The binder covers a patch on a Roadblock/LC7 domain-containing protein from Methylococcaceae. This surface takes in the target's N-terminus, a loop and strand, a helix rich in small residues, and the C-terminal helix with its tail, mixing nonpolar side chains with acidic ones.

Target sequence: MAMEQINFYLKKFCSDTPDVIGSAVIDIEGVITASVLTHKVDEDLIGGMSSTMLGVGERISSELMDSELDQVYVRSPNGYVMLNAIGHQALLLVLATKQAKLGLLFLEIQRTAEQLQDVYDSLSSLNNDLPSARP

The starting design is a 90-residue minibinder that meets this surface with two helices: SRLERLIDYYEFVKENLKKAKKQIKSWEKKIEEAKEEGKENPAKKKYDKALVKMLKFFVKRAKKHLKEVTKKLERIKELIEKEIEKEKKQ

All structures and binding effects here come from computer models, not from experiments. Every mutation is in the binder, and each candidate is built on and compared with the running best, initially the starting design.

What happens when D8Y and Q23Y put tyrosines into the first helix? Asp8 lies against target Met1 and hydrogen-bonds to the Ala2 backbone, while Gln23 touches target Val31 and hydrogen-bonds to Asp44. The pair is expected to reduce affinity. Tyr8 still engages both N-terminal residues, but Tyr23 makes no hydrogen bond to Asp44, and binder Arg2 loses its salt bridge to target Asp129. These polar losses may matter, though neither mutation can be singled out.

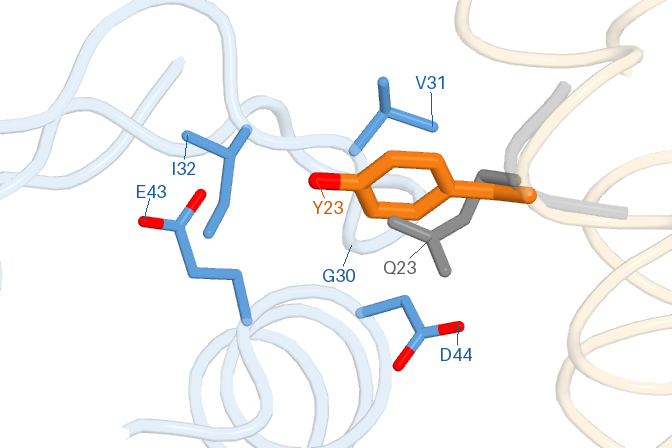
Q23Y near target Gly30, Val31, Ile32 and Asp44, with the old side chain gray, the new one orange and target residues blue. Each close-up shows one of several predicted models, with close polar atoms joined by dashes; a bond that most other predictions lack is treated as absent in the text.

How does W27N fare? Trp27, in the first helix, rests on target Gly30 and hydrogen-bonds to the Asp44 backbone. Predicted affinity stays about the same, and the running best stands. Asn27 only grazes target Asp44 and Leu45, but binder Asn16 and Gln23 find new hydrogen bonds to Thr33 and the Gly30 backbone, which may compensate for the missing ring.

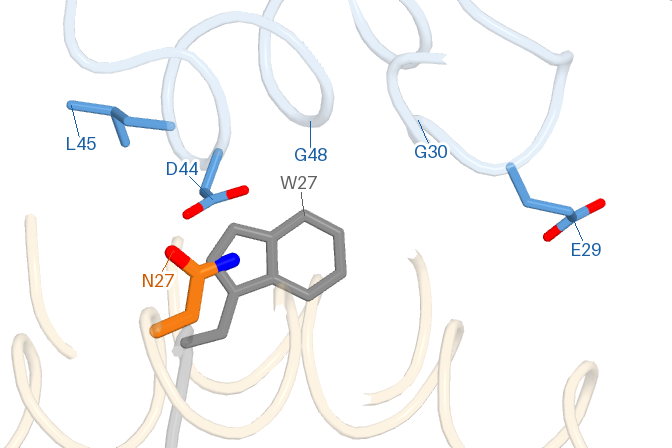
W27N beside target Gly30, Asp44 and Leu45.

What does E11Q do? Glu11 sits in the first helix without any lasting contact with the target. Removing its charge is expected to leave affinity essentially unchanged. Gln11 also stays clear, so the interface probably has little stake in this swap.

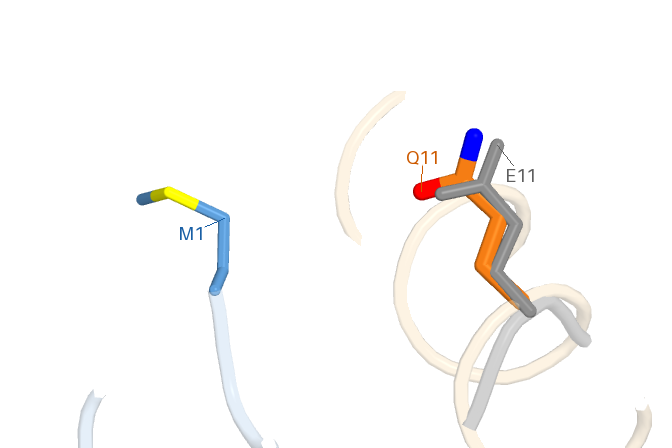
E11Q with target Met1.

What follows from combining K19R and F58M? Lys19, in the first helix, touches target Thr33 and hydrogen-bonds to its backbone; Phe58, in the second, covers target Gly48 and Met49. This candidate is expected to reduce affinity. Its placement on the target is too uncertain to read contacts from. Losing a flat ring over the glycine is a plausible cause, but the mutations are not separated.

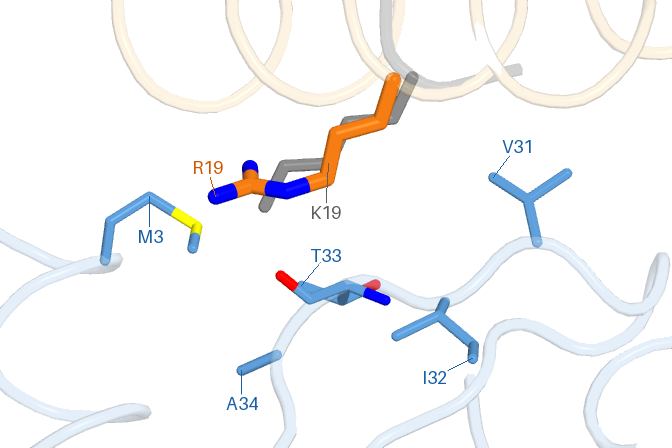
K19R near target Val31, Ile32 and Thr33.

What is the effect of R61Q? From the second helix, Arg61 forms a salt bridge with target Glu29 and hydrogen-bonds to Ser51 and Thr52. Glutamine is expected to reduce affinity. Shorter and uncharged, it scarcely reaches Glu29, suggesting that this version of the interface leans on the arginine's polar network.

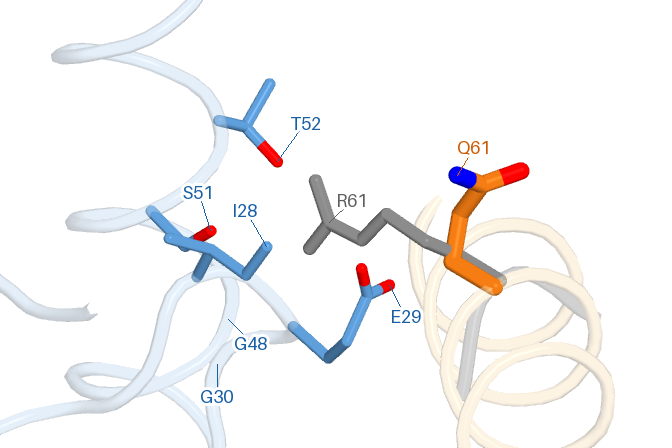
R61Q with target Glu29, Ser51 and Thr52.

How does the first helix take F12W? Phe12 nestles among target Ala2, Met3, Ile6, Tyr120 and Leu123. The larger ring is expected to reduce affinity. Trp12 keeps most of these neighbors and trades Ala2 for Thr33, while binder Tyr9 loses its hydrogen bond to target Asn127 and Ala20 leaves target Val31. The extra bulk may nudge the helix out of place.

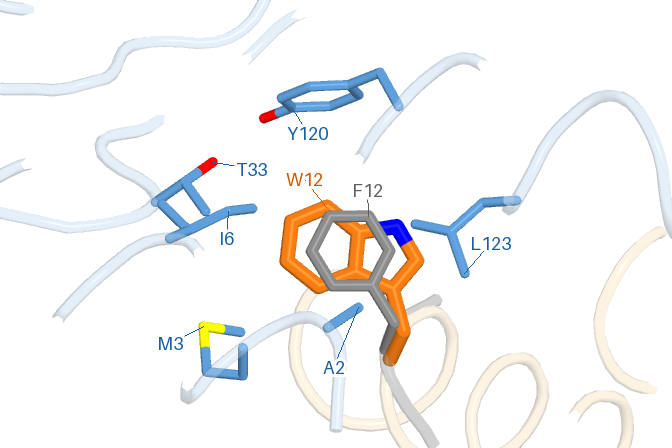
F12W among target Met3, Ile6, Thr33, Tyr120 and Leu123.

What about R61E, which reverses the charge of the arginine that meets target Glu29, Ser51 and Thr52? It is expected to reduce affinity sharply. No reliable bound arrangement emerges, but a glutamate here would face the acidic Glu29, making repulsion a likely explanation.

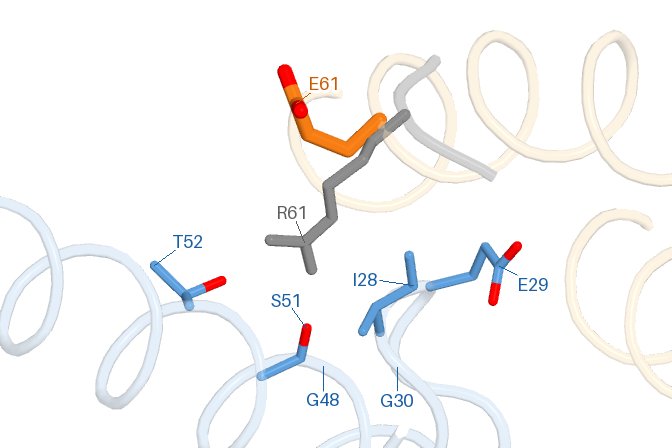
R61E near target Glu29, Ser51 and Thr52.

Does R5Q make a difference? Arg5, early in the first helix, hydrogen-bonds to target Ser125 and leans on Leu126. Little change in affinity is expected. Gln5 retains the Leu126 contact without the hydrogen bond, and the links from binder Arg2 to target Asp129 and from Tyr9 to Asn127 also lapse. These exposed polar contacts may contribute little.

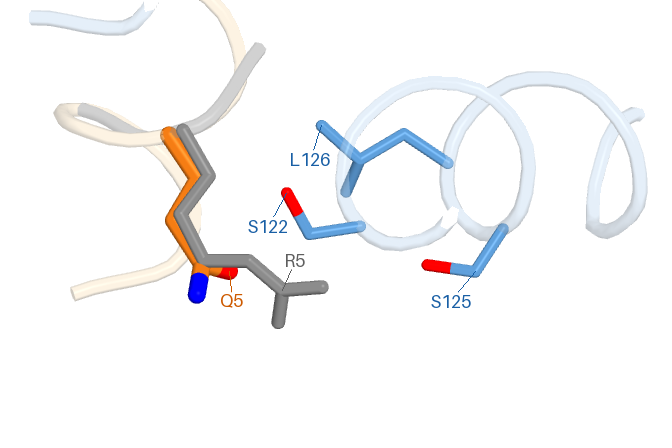
R5Q beside target Ser122, Ser125 and Leu126.

What comes of L6I, next door? Binder Leu6 sits against target Leu126. The mutation is expected to enhance affinity, and it enters the running best. Isoleucine touches the same leucine, while binder Arg5 gains a hydrogen bond to the target Ser122 backbone, Arg75 reaches Ala133 and Ile76 reaches Leu130. Branching closer to the backbone may subtly reseat both helices against the target's C-terminal region.

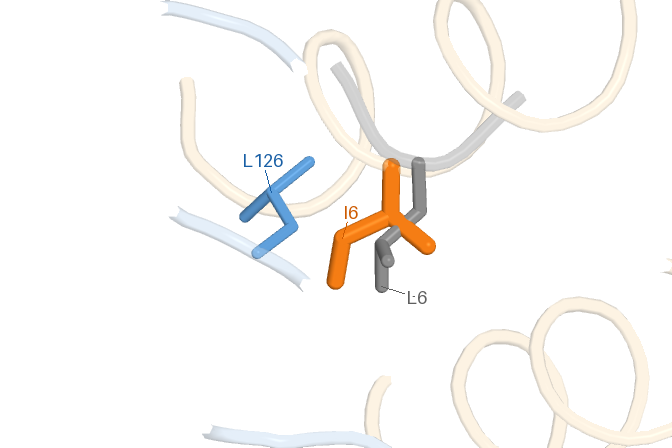
L6I with target Leu126.

How do D8F and Y9F fare together? Asp8 engages target Met1 and the Ala2 backbone; neighboring Tyr9 lies along target Leu123, Leu126 and Asn127, hydrogen-bonding to the last. The combination is expected to reduce affinity greatly. Phe8 makes no stable contact, and Phe9 keeps only the leucines. Releasing the target's N-terminus may be costly, although this candidate alone cannot divide the blame.

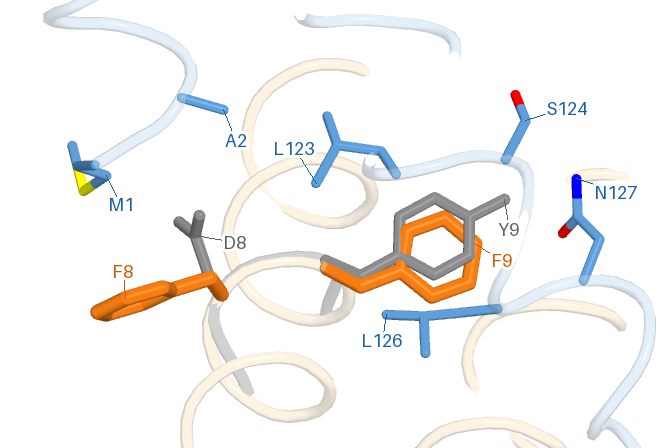
D8F and Y9F with target Met1, Ala2, Leu123, Leu126 and Asn127.

What does F58W do where Phe58 covers target Gly48 and Met49? Tryptophan is expected to enhance affinity and is carried forward. It keeps both contacts, extends to Leu45 and hydrogen-bonds to Thr52. Glycine leaves room on a helix surface, which probably suits a broad ring bearing a hydrogen-bond donor. Binder Arg61 also rearranges, giving up Thr52 and its salt bridge for hydrogen bonds to the backbone of target Ile28 and Glu29.

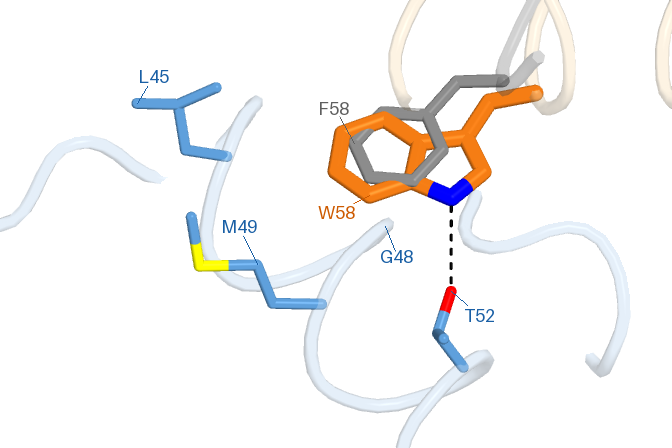
F58W against target Leu45, Gly48, Met49 and Thr52.

What happens when K19R is paired with H65G? Lys19 contacts target Thr33 and its backbone, and His65, in the second helix, rests against target Glu29. Affinity is expected to hold roughly steady, so neither is adopted. Arg19 reproduces the lysine's contacts, while Gly65 nearly loses touch with Glu29. Arginine thus seems tolerable at 19, casting more suspicion on F58M in the earlier pair.

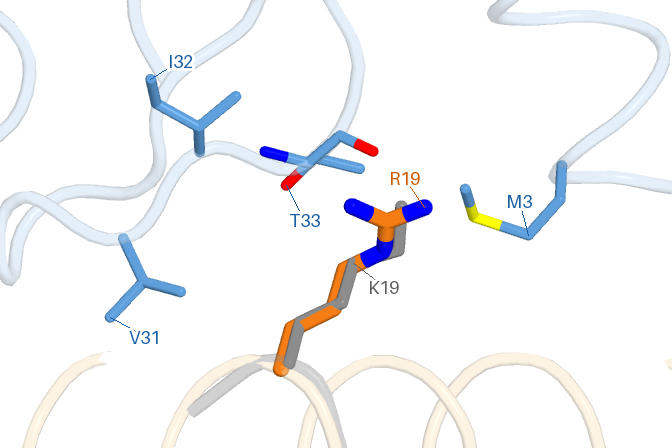
K19R alongside target Met3, Val31, Ile32 and Thr33.

How does R61Q behave with Trp58 present? Arg61 now touches target Glu29 and hydrogen-bonds to Ser51 and the Ile28 and Glu29 backbone. This time no appreciable change in affinity is expected, and arginine stays. Gln61 again only skims Glu29, while binder Gln23 gains backbone hydrogen bonds to target Gly30 and Ile32. With Trp58 holding Thr52, the arginine may have become less important.

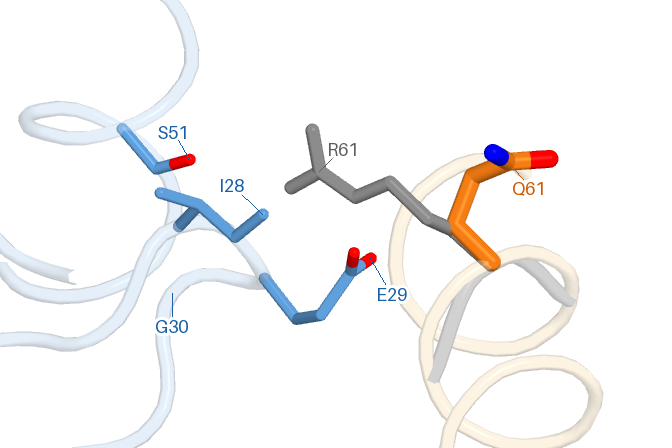
R61Q near target Ile28, Glu29, Gly30 and Ser51.

What do R5H and E15I bring to the first helix? Arg5 hydrogen-bonds to target Ser125 and the Ser122 backbone and touches Leu126; Glu15 lies against target Met3. Together they are expected to enhance affinity, and both join the running best. His5 bonds to the side chain and backbone of Ser122 while keeping Leu126. Ile15 offers Met3 a nonpolar partner, and binder Gln23 picks up the Gly30 and Ile32 backbone. Either mutation, or both, could be responsible.

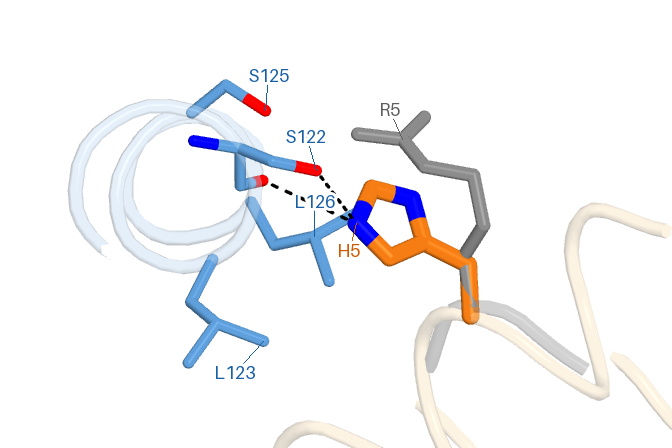
R5H with target Ser122, Ser125 and Leu126.

What results from L79E, late in the second helix? Leu79 currently rests on Asp129 in the target's tail. The mutation is expected to reduce affinity. Glu79 touches Leu130 instead, binder Arg75 loses that leucine, and binder Ile6 leaves target Leu126. A negative charge near Asp129 may unsettle the tail.

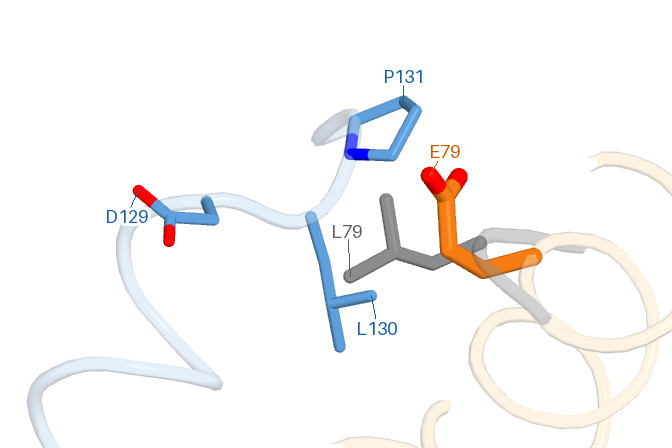
L79E beside target Asp129, Leu130 and Pro131.

Does H65Q matter, given that His65 leans on target Glu29? Expected affinity is much as before, and histidine is retained. Gln65 makes the same contact. Together with the earlier glycine, this suggests that the position is undemanding.

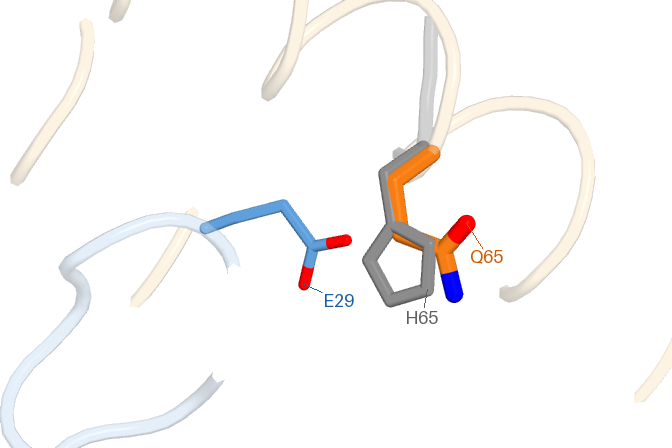
H65Q with target Glu29.

What is the effect of D8S with K72E? Asp8 lies against target Met1 and Ala2 and hydrogen-bonds to the Ala2 backbone, whereas Lys72, in the second helix, only brushes target Asn127 and Leu130. The pair is expected to reduce affinity substantially. Ser8 hardly reaches the N-terminus, Glu72 remains marginal, and binder His5 and Arg2 lose their bonds to target Ser122 and Asp129. Both the shortened side chain and the added negative charge near the tail could contribute.

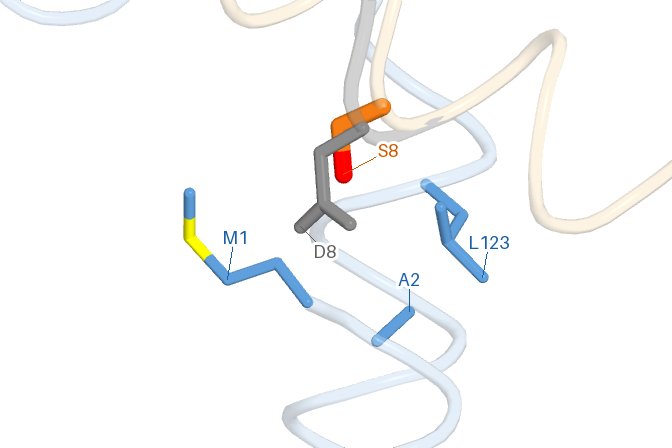
D8S near target Met1, Ala2 and Leu123.

What does Y9F do alone? Tyr9 still contacts target Leu123 and Leu126 and hydrogen-bonds to Asn127. Affinity is expected to remain about level, and the running best is unchanged. Phe9 loses Asn127 but keeps both leucines, so the ring appears to matter more than the hydroxyl. This points toward D8F in the earlier pair, although the background has since changed.

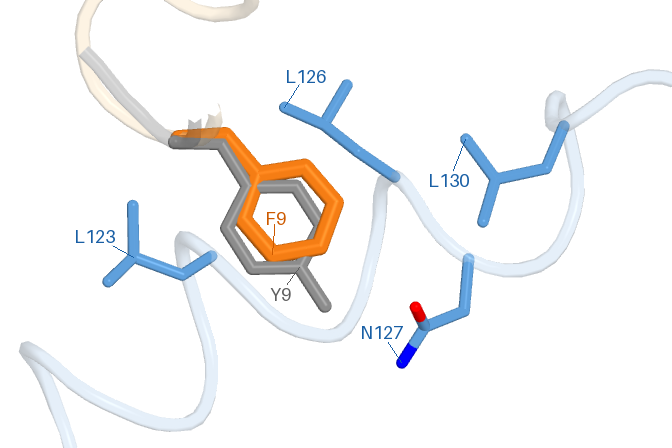
Y9F among target Leu123, Leu126, Asn127 and Leu130.

How do E11D and K72G fare? Glu11 has no lasting target contact, and Lys72 lightly touches target Asn127 and Leu130. This combination is expected to reduce affinity. Asp11 stays clear and Gly72 just grazes target Pro131, while binder His5 loses its bonds to Ser122 and Ile6 loses Leu126. The mutated residues' own contacts explain little; glycine and aspartate both favor helices less than the residues they replace, so the effect may be indirect.

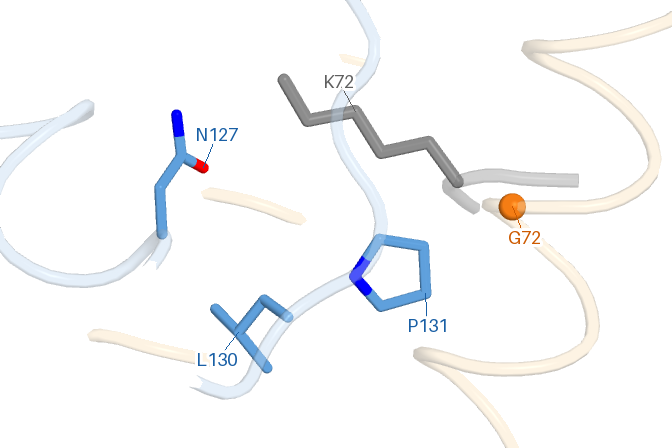
K72G near target Asn127, Leu130 and Pro131.

The best design overall carries R5H, L6I, E15I and F58W. It has a confidently modelled interface and is expected to bind far better than the start: SRLEHIIDYYEFVKINLKKAKKQIKSWEKKIEEAKEEGKENPAKKKYDKALVKMLKFWVKRAKKHLKEVTKKLERIKELIEKEIEKEKKQ

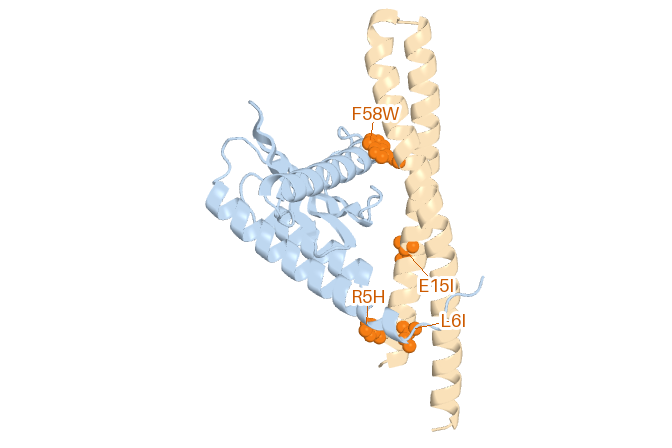
The final complex, with the target pale blue, the binder pale orange and side chains that differ from the start as orange spheres.

For this target, the predictions favor nonpolar packing matched to the available space. In the binder, that means phenylalanine rather than tryptophan at 12, between the target's terminal helices; isoleucine at 6 and an aromatic ring at 9, against target Leu126; and tryptophan at 58, over target Gly48 and reaching Thr52. His5 and Ile15 are favored as a pair, facing target Ser122 and Met3.

The models also favor keeping Asp8 at the target's N-terminus and Lys72 near its tail: every candidate replacing either is expected to lose affinity, though each carries a second mutation. Arg61 suits target Glu29, with glutamine tolerated only in the later design containing Trp58, while positions 27 and 65 appear forgiving. Above all, the predictions argue against acidic side chains facing the target's own acids, at 61 near Glu29 and at 79 near Asp129.